User: What chemical problem does this site pose for a binder?

Advisor: The target, a helix-turn-helix type 11 domain-containing protein from an uncultured archaeon, offers a mostly helical surface where leucines and phenylalanines lie among charged side chains. The binder, a nanobody, has to cover the oily groups while accommodating the charges around them. Every structure and effect here comes from prediction, with no binding measured.

User: These are the sequences, numbered sequentially along each chain, with no antibody numbering scheme.

Target: MRRSSLDIKKAILTVLKKEGEVSLRELDIKVNTNYKTIREQVKELEFFKQVEIIKHEKSEKTGRPFTSVKLTE

Starting nanobody: QVQLQESGGGLVQAGGSLRLSCAASGSTFSSEYFGWYRQAPGKEREFVATIKSDGSTLYADSVKGRFTISRDNAKNTVYLQMNSLKPEDTAVYYCAVIKVYYSVPLNMRYYWGQGTQVTVSS

In silico complex, binder last:
Amino acid sequence: MRRSSLDIKKAILTVLKKEGEVSLRELDIKVNTNYKTIREQVKELEFFKQVEIIKHEKSEKTGRPFTSVKLTE
Amino acid sequence: QVQLQESGGGLVQAGGSLRLSCAASGSTFSSEYFGWYRQAPGKEREFVATIKSDGSTLYADSVKGRFTISRDNAKNTVYLQMNSLKPEDTAVYYCAVIKVYYSVPLNMRYYWGQGTQVTVSS
């Protein structure tokens, strides 16, 4: 059976509750979906103030910009 | 209990326009958040547009600039104006009431209408 959009949102929120701030790349892997889906779901969650999207200029590991997500306070 | 009835779907040629309506009953319409979602055969239901009670909106990237969500509190109706339609827009379109629990971020609830078919031919 295909996961619903609501099931994907619940999975995202569960991961963030356990792990705090998680990169979009890690979130995609942990929720086991595709990057288009994870980005859209996170944008909806941000719109409803469930998460905060954080843009980083430079990764400590790669030196490249990346985006992470955390639950709103 | 909220009840939603979509209308305005149909067959339209690519480049054409349709306006979907969603009549809501059994709710305090002016305080509710609403959205449009769509589902093509064999695919997951996907986000199209949403509107908060304050009138702020969010659109999926694939529909920005072509679709407009709006609400009319006097008529208890939510609209989706769809312009420059493409075959890829073919789907069943669902209206939803969205309940958001801001004090506990693990819970959002959707209340769905029955859906209206939109078919865009080339």
């Amino acid at each position: 059976m295909r996961r619903s959009s609501l099931d994907i949102k619940k999975a995202i929120l569960t991961v963030l509750k356990k792990e705090g701030e998680v990169s979009l790349r890690e979130l995609d892997i942990k929720v086991n979906t595709n990057y288009k889906t994870i980005r859209e779901q996170v944008k909806e969650l941000e719109f409803f103030k469930q998460v905060e999207i954080i843009k980083h200029e430079k990764s400590e590991k790669t030196g490249r910009p990346f985006t992470s997500v955390k639950l709103t306070e | 209990q909220v009840q939603l009835q979509e209308s305005g779907g149909g067959l339209v040629q690519a480049g054409g326009s349709l306006r979907l309506s969603c009549a809501a009953s059994g709710s305090t319409f002016s305080s509710e958040y609403f959205g449009w979602y769509r589902q093509a055969p064999g695919k997951e239901r996907e986000f199209v547009a949403t509107i908060k009670s304050d009138g702020s909106t969010l659109y999926a990237d694939s529909v920005k600039g072509r679709f407009t969500i709006s609400r009319d509190n006097a008529k208890n109706t939510v609209y989706l104006q769809m312009n420059s339609l493409k075959p890829e827009d073919t789907a069943v379109y669902y209206c939803a009431v969205i309940k958001v629990y801001y004090s506990v971020p693990l819970n959002m609830r959707y209340y769905w209408g029955q859906g209206t078919q939109v078919t865009v031919s080339s």

Is binding enhanced by T to I at position 57?

Advisor: No, it is predicted to be essentially unaltered. This CDR2 residue only grazes target F47, as threonine or as isoleucine, so the extra hydrophobic surface probably has little to cover. The starting design remains the current lead.

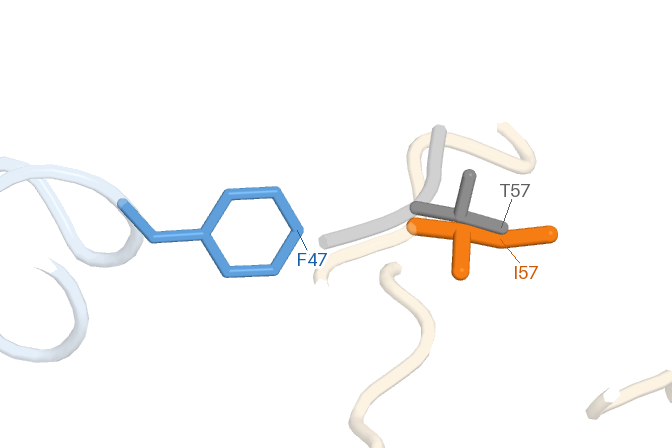
T to I at binder position 57 beside target F47, with the old side chain gray, the new one orange and target residues blue. Dashes in these pictures mark polar contacts in a single prediction; some don't hold up in repeat predictions, and the text doesn't count them.

User: After Y to D at position 101, P to V at position 105 and Y to Q at position 110, does the nanobody bind more or less avidly?

Advisor: Less avidly, the prediction suggests, and the variant is dropped. Of these CDR3 residues, only Y110 has steady contacts, resting against target L6 and hydrogen bonding to target K9 and E44. That makes its loss a suspect, but the swaps come together and the variant has no reliable placement.

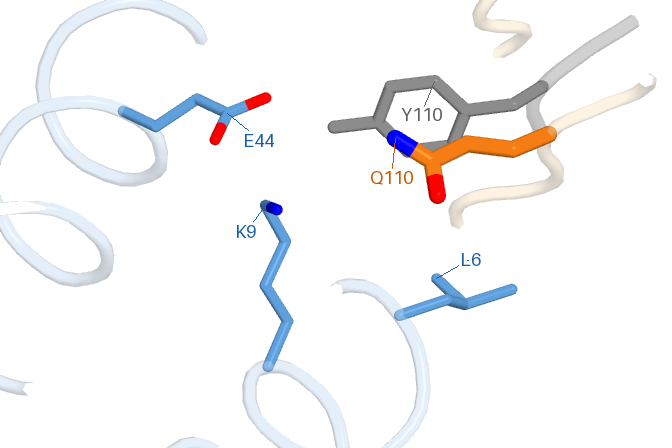
Y to Q at binder position 110, with target L6, K9 and E44.

User: Would Y to K at position 110, alone, be a step backward?

Advisor: Yes, predicted binding worsens greatly, and no dependable binding arrangement emerges. Lysine could in principle pair with target E44, but it gives up the ring that covers target L6 and may put a positive charge beside target K9. The tyrosine stays.

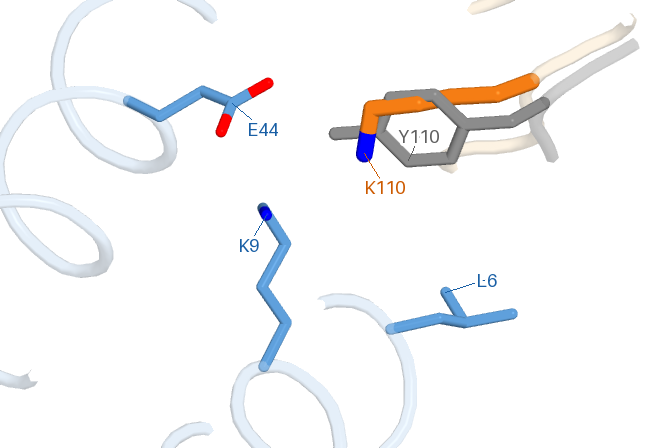
Y to K at binder position 110, with target L6, K9 and E44.

User: Is K to F at position 52 a gain or a loss?

Advisor: Seemingly a large loss, as modelled. In CDR2, K52 lies against target F47 and F48 and hydrogen bonds to the backbone of that F47. The variant's position is uncertain, but a rigid ring with no hydrogen bond donor may be a poor substitute for a flexible chain with a polar tip. The lysine is retained.

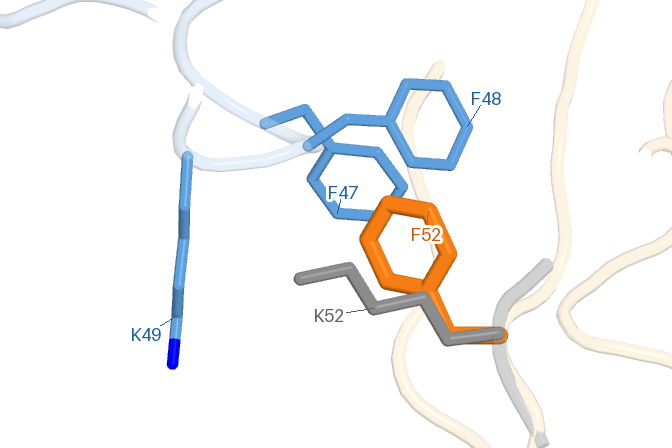
K to F at binder position 52, laid onto the earlier design's pose, with target F47, F48 and K49.

User: Does Y to Q at position 102 enhance binding?

Advisor: No, computed binding is about the same. This CDR3 tyrosine just brushes target F48, K49 and Q50. Glutamine makes no lasting contact, while binder M108 picks up target Q50. The ring apparently contributes little here, and the current lead stands.

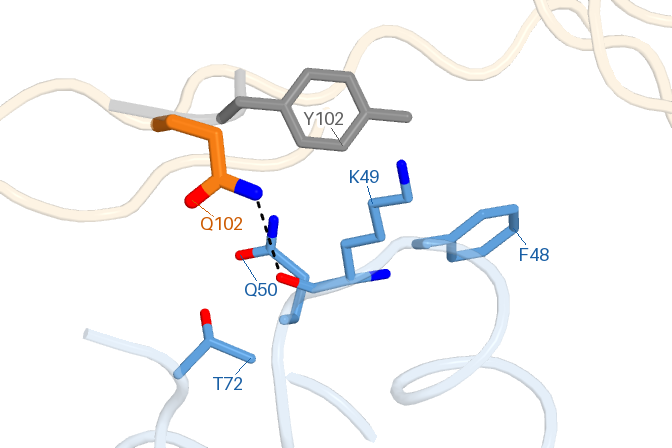
Y to Q at binder position 102, with target F48, K49, Q50 and T72.

User: With T to M at position 50, L to R at position 58 and Y to W at position 101, is binding more or less avid?

Advisor: Less avid, by prediction, so none is kept. In CDR2, T50 sits against target F47 and F48, and L58 against target K43, E44 and F47. Y101 has no steady partner. Arginine might be uncomfortable near target K43, but without a trustworthy structure the swaps cannot be separated.

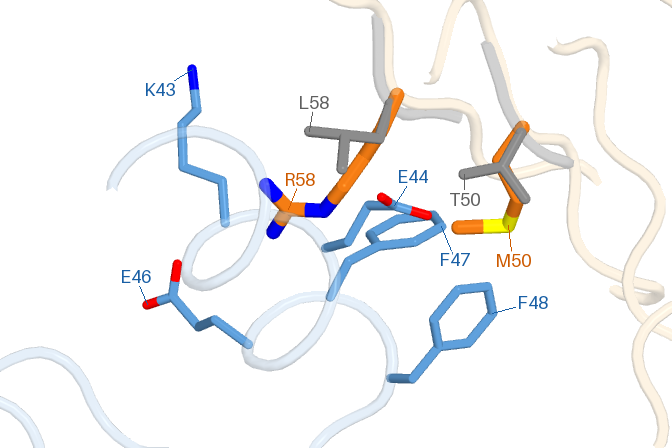
L to R at binder position 58 and T to M at position 50, laid onto the earlier design's pose, with target K43, E44, E46, F47 and F48.

User: Would S to T at position 56, L to T at position 58 and M to A at position 108 set the binder back?

Advisor: Yes, binding is expected to worsen, and the variant is set aside. Binder S56 only skims target F47, but L58 lies against it, and M108 in CDR3 meets target K9 and F48. Shortening both hydrophobic side chains could leave those rings less covered, though the placement is unresolved and no single swap can be blamed.

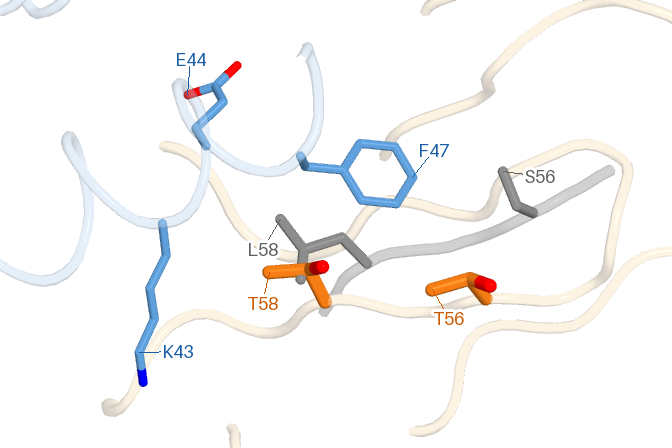
L to T at binder position 58 and S to T at position 56, with target K43, E44 and F47.

User: Is P to I at position 105 a gain or a loss?

Advisor: Neither, in the model; it is a wash. Proline has no steady contact, and isoleucine makes only glancing contact with target Q50, probably too little to matter. The current lead is unchanged.

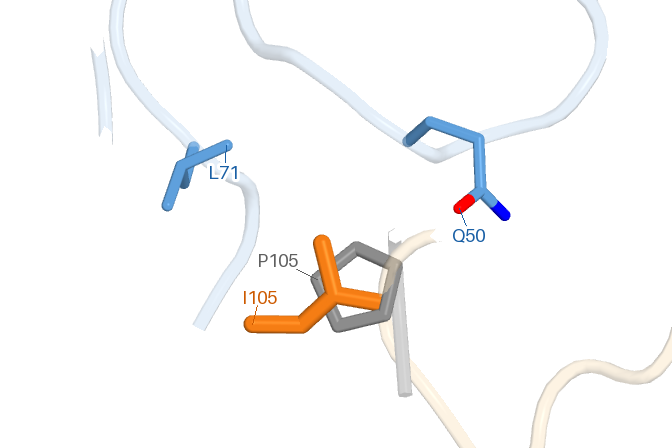
P to I at binder position 105, with target Q50 and L71.

User: Is binding enhanced by M to R at position 108?

Advisor: No, it is predicted to be diminished. Methionine lays an uncharged chain against target F48 and K9. The arginine variant finds no convincing fit, plausibly because it brings a positive charge into an oily spot beside a lysine. The methionine stays.

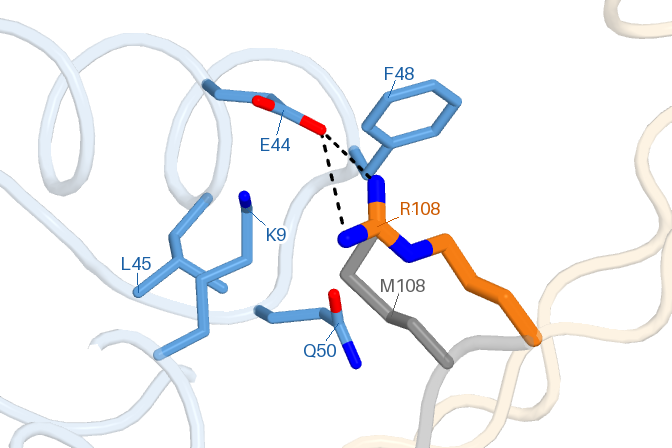
M to R at binder position 108, with target K9, E44, L45, F48 and Q50.

User: After T to M at position 50 by itself, is binding more or less avid?

Advisor: Apparently neither; modelled binding looks unchanged. Methionine meets target F47 and F48 as threonine does. Binder Y33 gains contact with target F47, while binder K52 loses target F48 and binder Y110 loses its hydrogen bond to target E44. The swap is not adopted, but it seems insufficient to explain the earlier combination's setback.

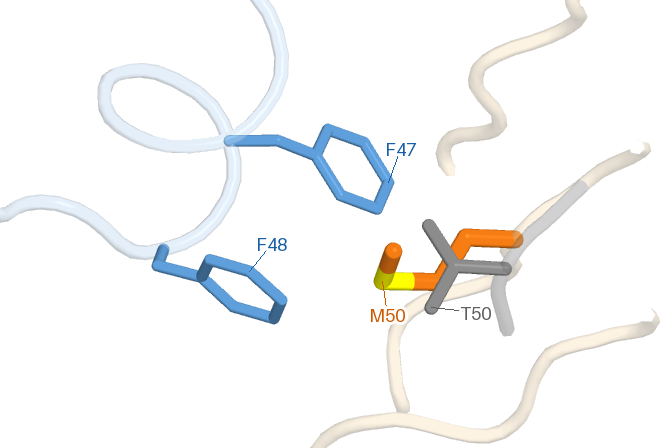
T to M at binder position 50, with target F47 and F48.

User: Would I to L at position 98 be a step backward?

Advisor: No, the prediction is more like standing still. Either isomer at this CDR3 position touches target F48. Binder Y33 gains target F47 and binder M108 gains target L45, but binder K52 and V100 lose target F48. That K52 also loses its hydrogen bond to the target backbone and nears the like-charged target K49. These shifts may cancel, and isoleucine stays.

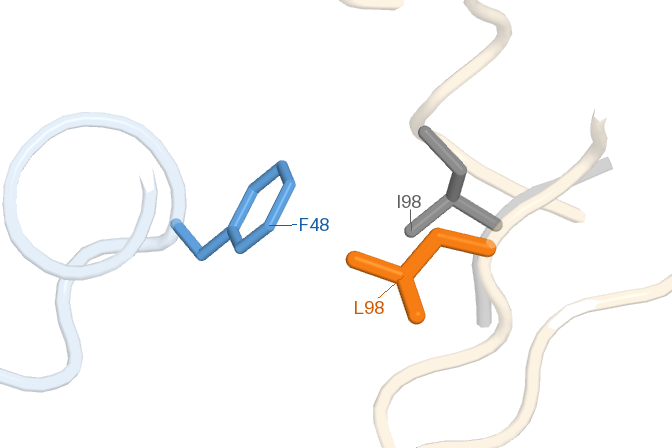
I to L at binder position 98, with target F48.

User: Taken together, are L to Q at position 58, Y to W at position 102 and Y to P at position 110 a gain or a loss?

Advisor: A large predicted loss, with no credible docking, so all are discarded. Glutamine replaces the leucine against target F47, tryptophan enlarges a marginal contact residue, and proline removes the ring and hydroxyl serving target L6, K9 and E44. The result fits the earlier sensitivity at position 110 without isolating it.

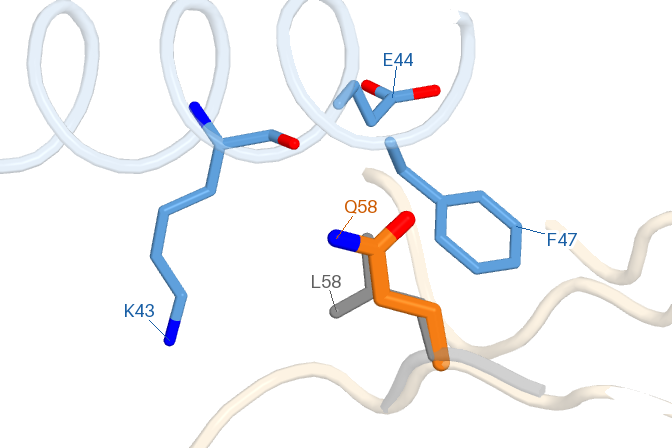
L to Q at binder position 58, laid onto the earlier design's pose, with target K43, E44 and F47.

User: Does Y to R at position 110 enhance binding?

Advisor: No, computed binding is greatly diminished, and the placement is again uncertain. Arginine can donate hydrogen bonds, yet fares as poorly as lysine. Every replacement tried here loses the aromatic ring against target L6, which may be the common cause, with repulsion from target K9 a possible extra cost for the charged ones. The tyrosine remains.

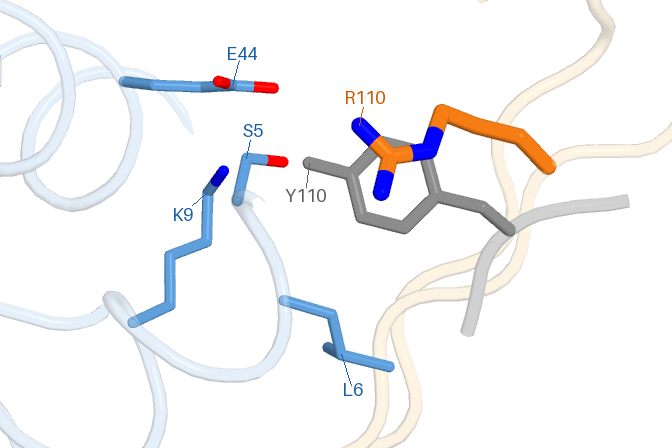
Y to R at binder position 110, with target S5, L6, K9 and E44.

User: After T to I at position 50, K to R at position 52 and P to L at position 105, is binding more or less avid?

Advisor: More avid, according to the prediction, and this becomes the current lead. Binder I50 keeps contact with target F47 and F48. Binder R52 preserves the hydrogen bond to the target F47 backbone and trades target F48 for K49, despite their like charges. Binder L105 lightly touches target T14 and K17.

Elsewhere, binder Y33 now meets the target F47 ring and hydrogen bonds to its backbone, and binder V100 reaches target Q50, while binder Y110 loses its bond to target E44. A closer grip around target F47 may explain the gain, but no swap earns individual credit.

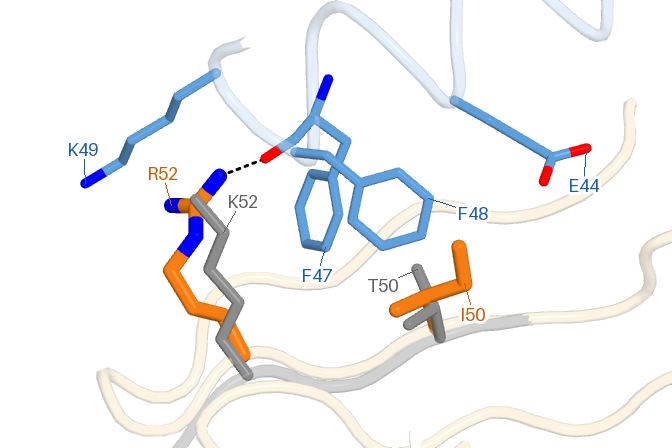
K to R at binder position 52 and T to I at position 50, with target E44, F47, F48 and K49.

User: Would L to G at position 106 be a step backward?

Advisor: No, it is a predicted step forward, and it joins the current lead. This CDR3 leucine rests against target L13, whereas glycine hydrogen bonds through its backbone to target Q50. Binder L105 also takes over contact with that Q50 from binder V100. Glycine's small size and flexibility may let the loop's backbone approach more closely.

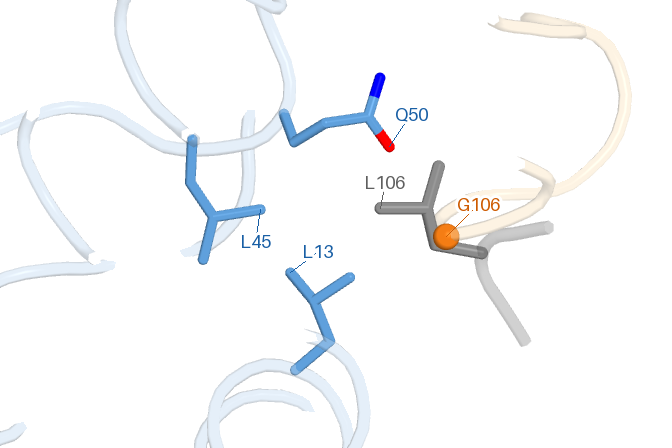
L to G at binder position 106, with target L13, L45 and Q50.

User: Is Y to N at position 101 a gain or a loss?

Advisor: A gain, as computed, and it is carried forward. Neither residue has a steady target contact, so direct interactions do not explain it. Binder E32 in CDR1 forms a salt bridge with target K49, and binder L105 shifts from target Q50 to L13, suggesting an indirect effect on how the loops sit.

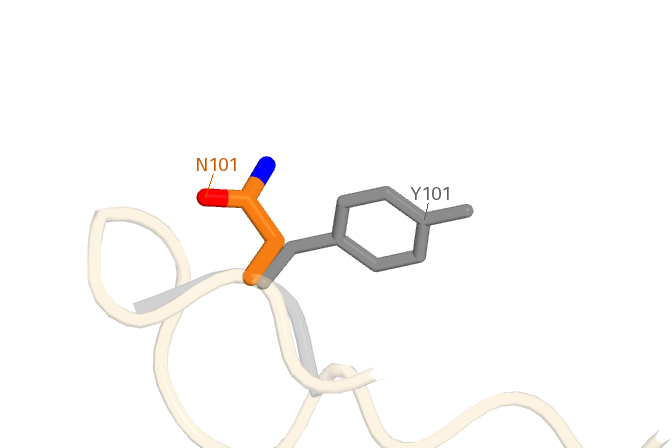
Y to N at binder position 101, with no target residue close enough to be drawn.

User: Is binding enhanced by E to G at position 32, Y to F at position 33 and I to V at position 98?

Advisor: No, it is diminished in the model, and the current lead holds. Glycine forfeits the salt bridge to target K49. Phenylalanine still meets target F47 and F48 but lacks the hydroxyl for the backbone hydrogen bond, and valine still touches target F48. Binder Y102 gains a bond to the target F48 backbone, while binder G106 loses its bond to target Q50. The lost polar links may matter, though the swaps are not separable.

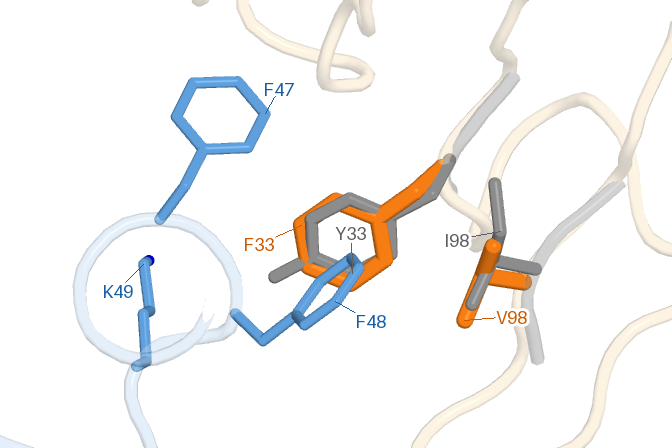
Y to F at binder position 33 and I to V at position 98, with target F47, F48 and K49.

User: After Y to D at position 33 alone, is binding more or less avid?

Advisor: Less avid, the prediction indicates, so tyrosine stays. Aspartate still touches target F48 but loses both the ring contact and the backbone bond with target F47. Binder R52 loses its bond to that backbone too, and binder E32 loses its salt bridge.

In the framework, binder F47 leaves target E44, while binder Y37 hydrogen bonds to that glutamate and binder E46 pairs with target K36, apparently without compensating. Both replacements tried at position 33 lose the backbone bond, suggesting that tyrosine's hydroxyl is useful.

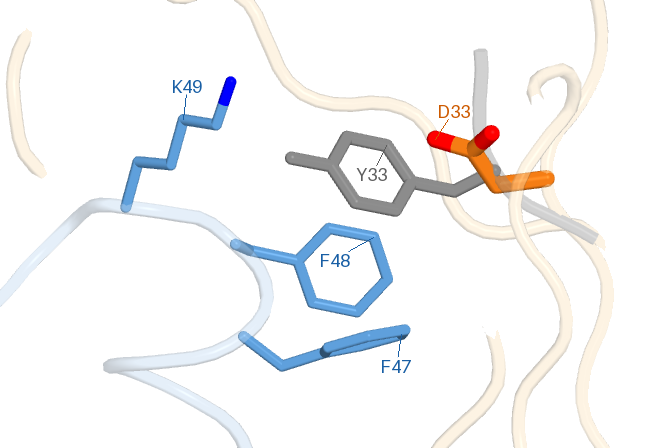
Y to D at binder position 33, with target F47, F48 and K49.

User: Which design comes out best overall?

Advisor: The one carrying I50, R52, N101, L105 and G106. It is predicted to bind far better than the start, with moderate confidence in its interface.

Final nanobody: QVQLQESGGGLVQAGGSLRLSCAASGSTFSSEYFGWYRQAPGKEREFVAIIRSDGSTLYADSVKGRFTISRDNAKNTVYLQMNSLKPEDTAVYYCAVIKVNYSVLGNMRYYWGQGTQVTVSS

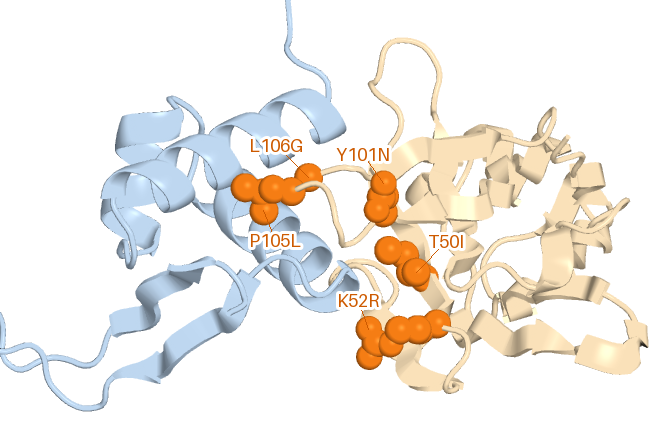
The whole final complex, with the target pale blue, the binder pale orange and side chains that differ from the start as orange spheres.

User: What does this target want from a binder?

Advisor: The predictions favor hydrophobic cover for target F47 and F48, supplied by binder Y33, I50, L58, I98, V100 and M108. Around it they favor polar links: binder Y33 and R52 donating to the target F47 backbone, an acidic binder residue at 32 facing target K49, and glycine at 106, whose backbone reaches target Q50. Binder L105 extends the cover to target L13, K17 and L71, and a small polar residue does better than tyrosine at binder position 101.

They disfavor phenylalanine at binder position 52, aspartate at 33, and positive charge at 108 or 110. Tyrosine is the safest choice at 110, although it is not among the final design's contacts and was only varied in the starting design.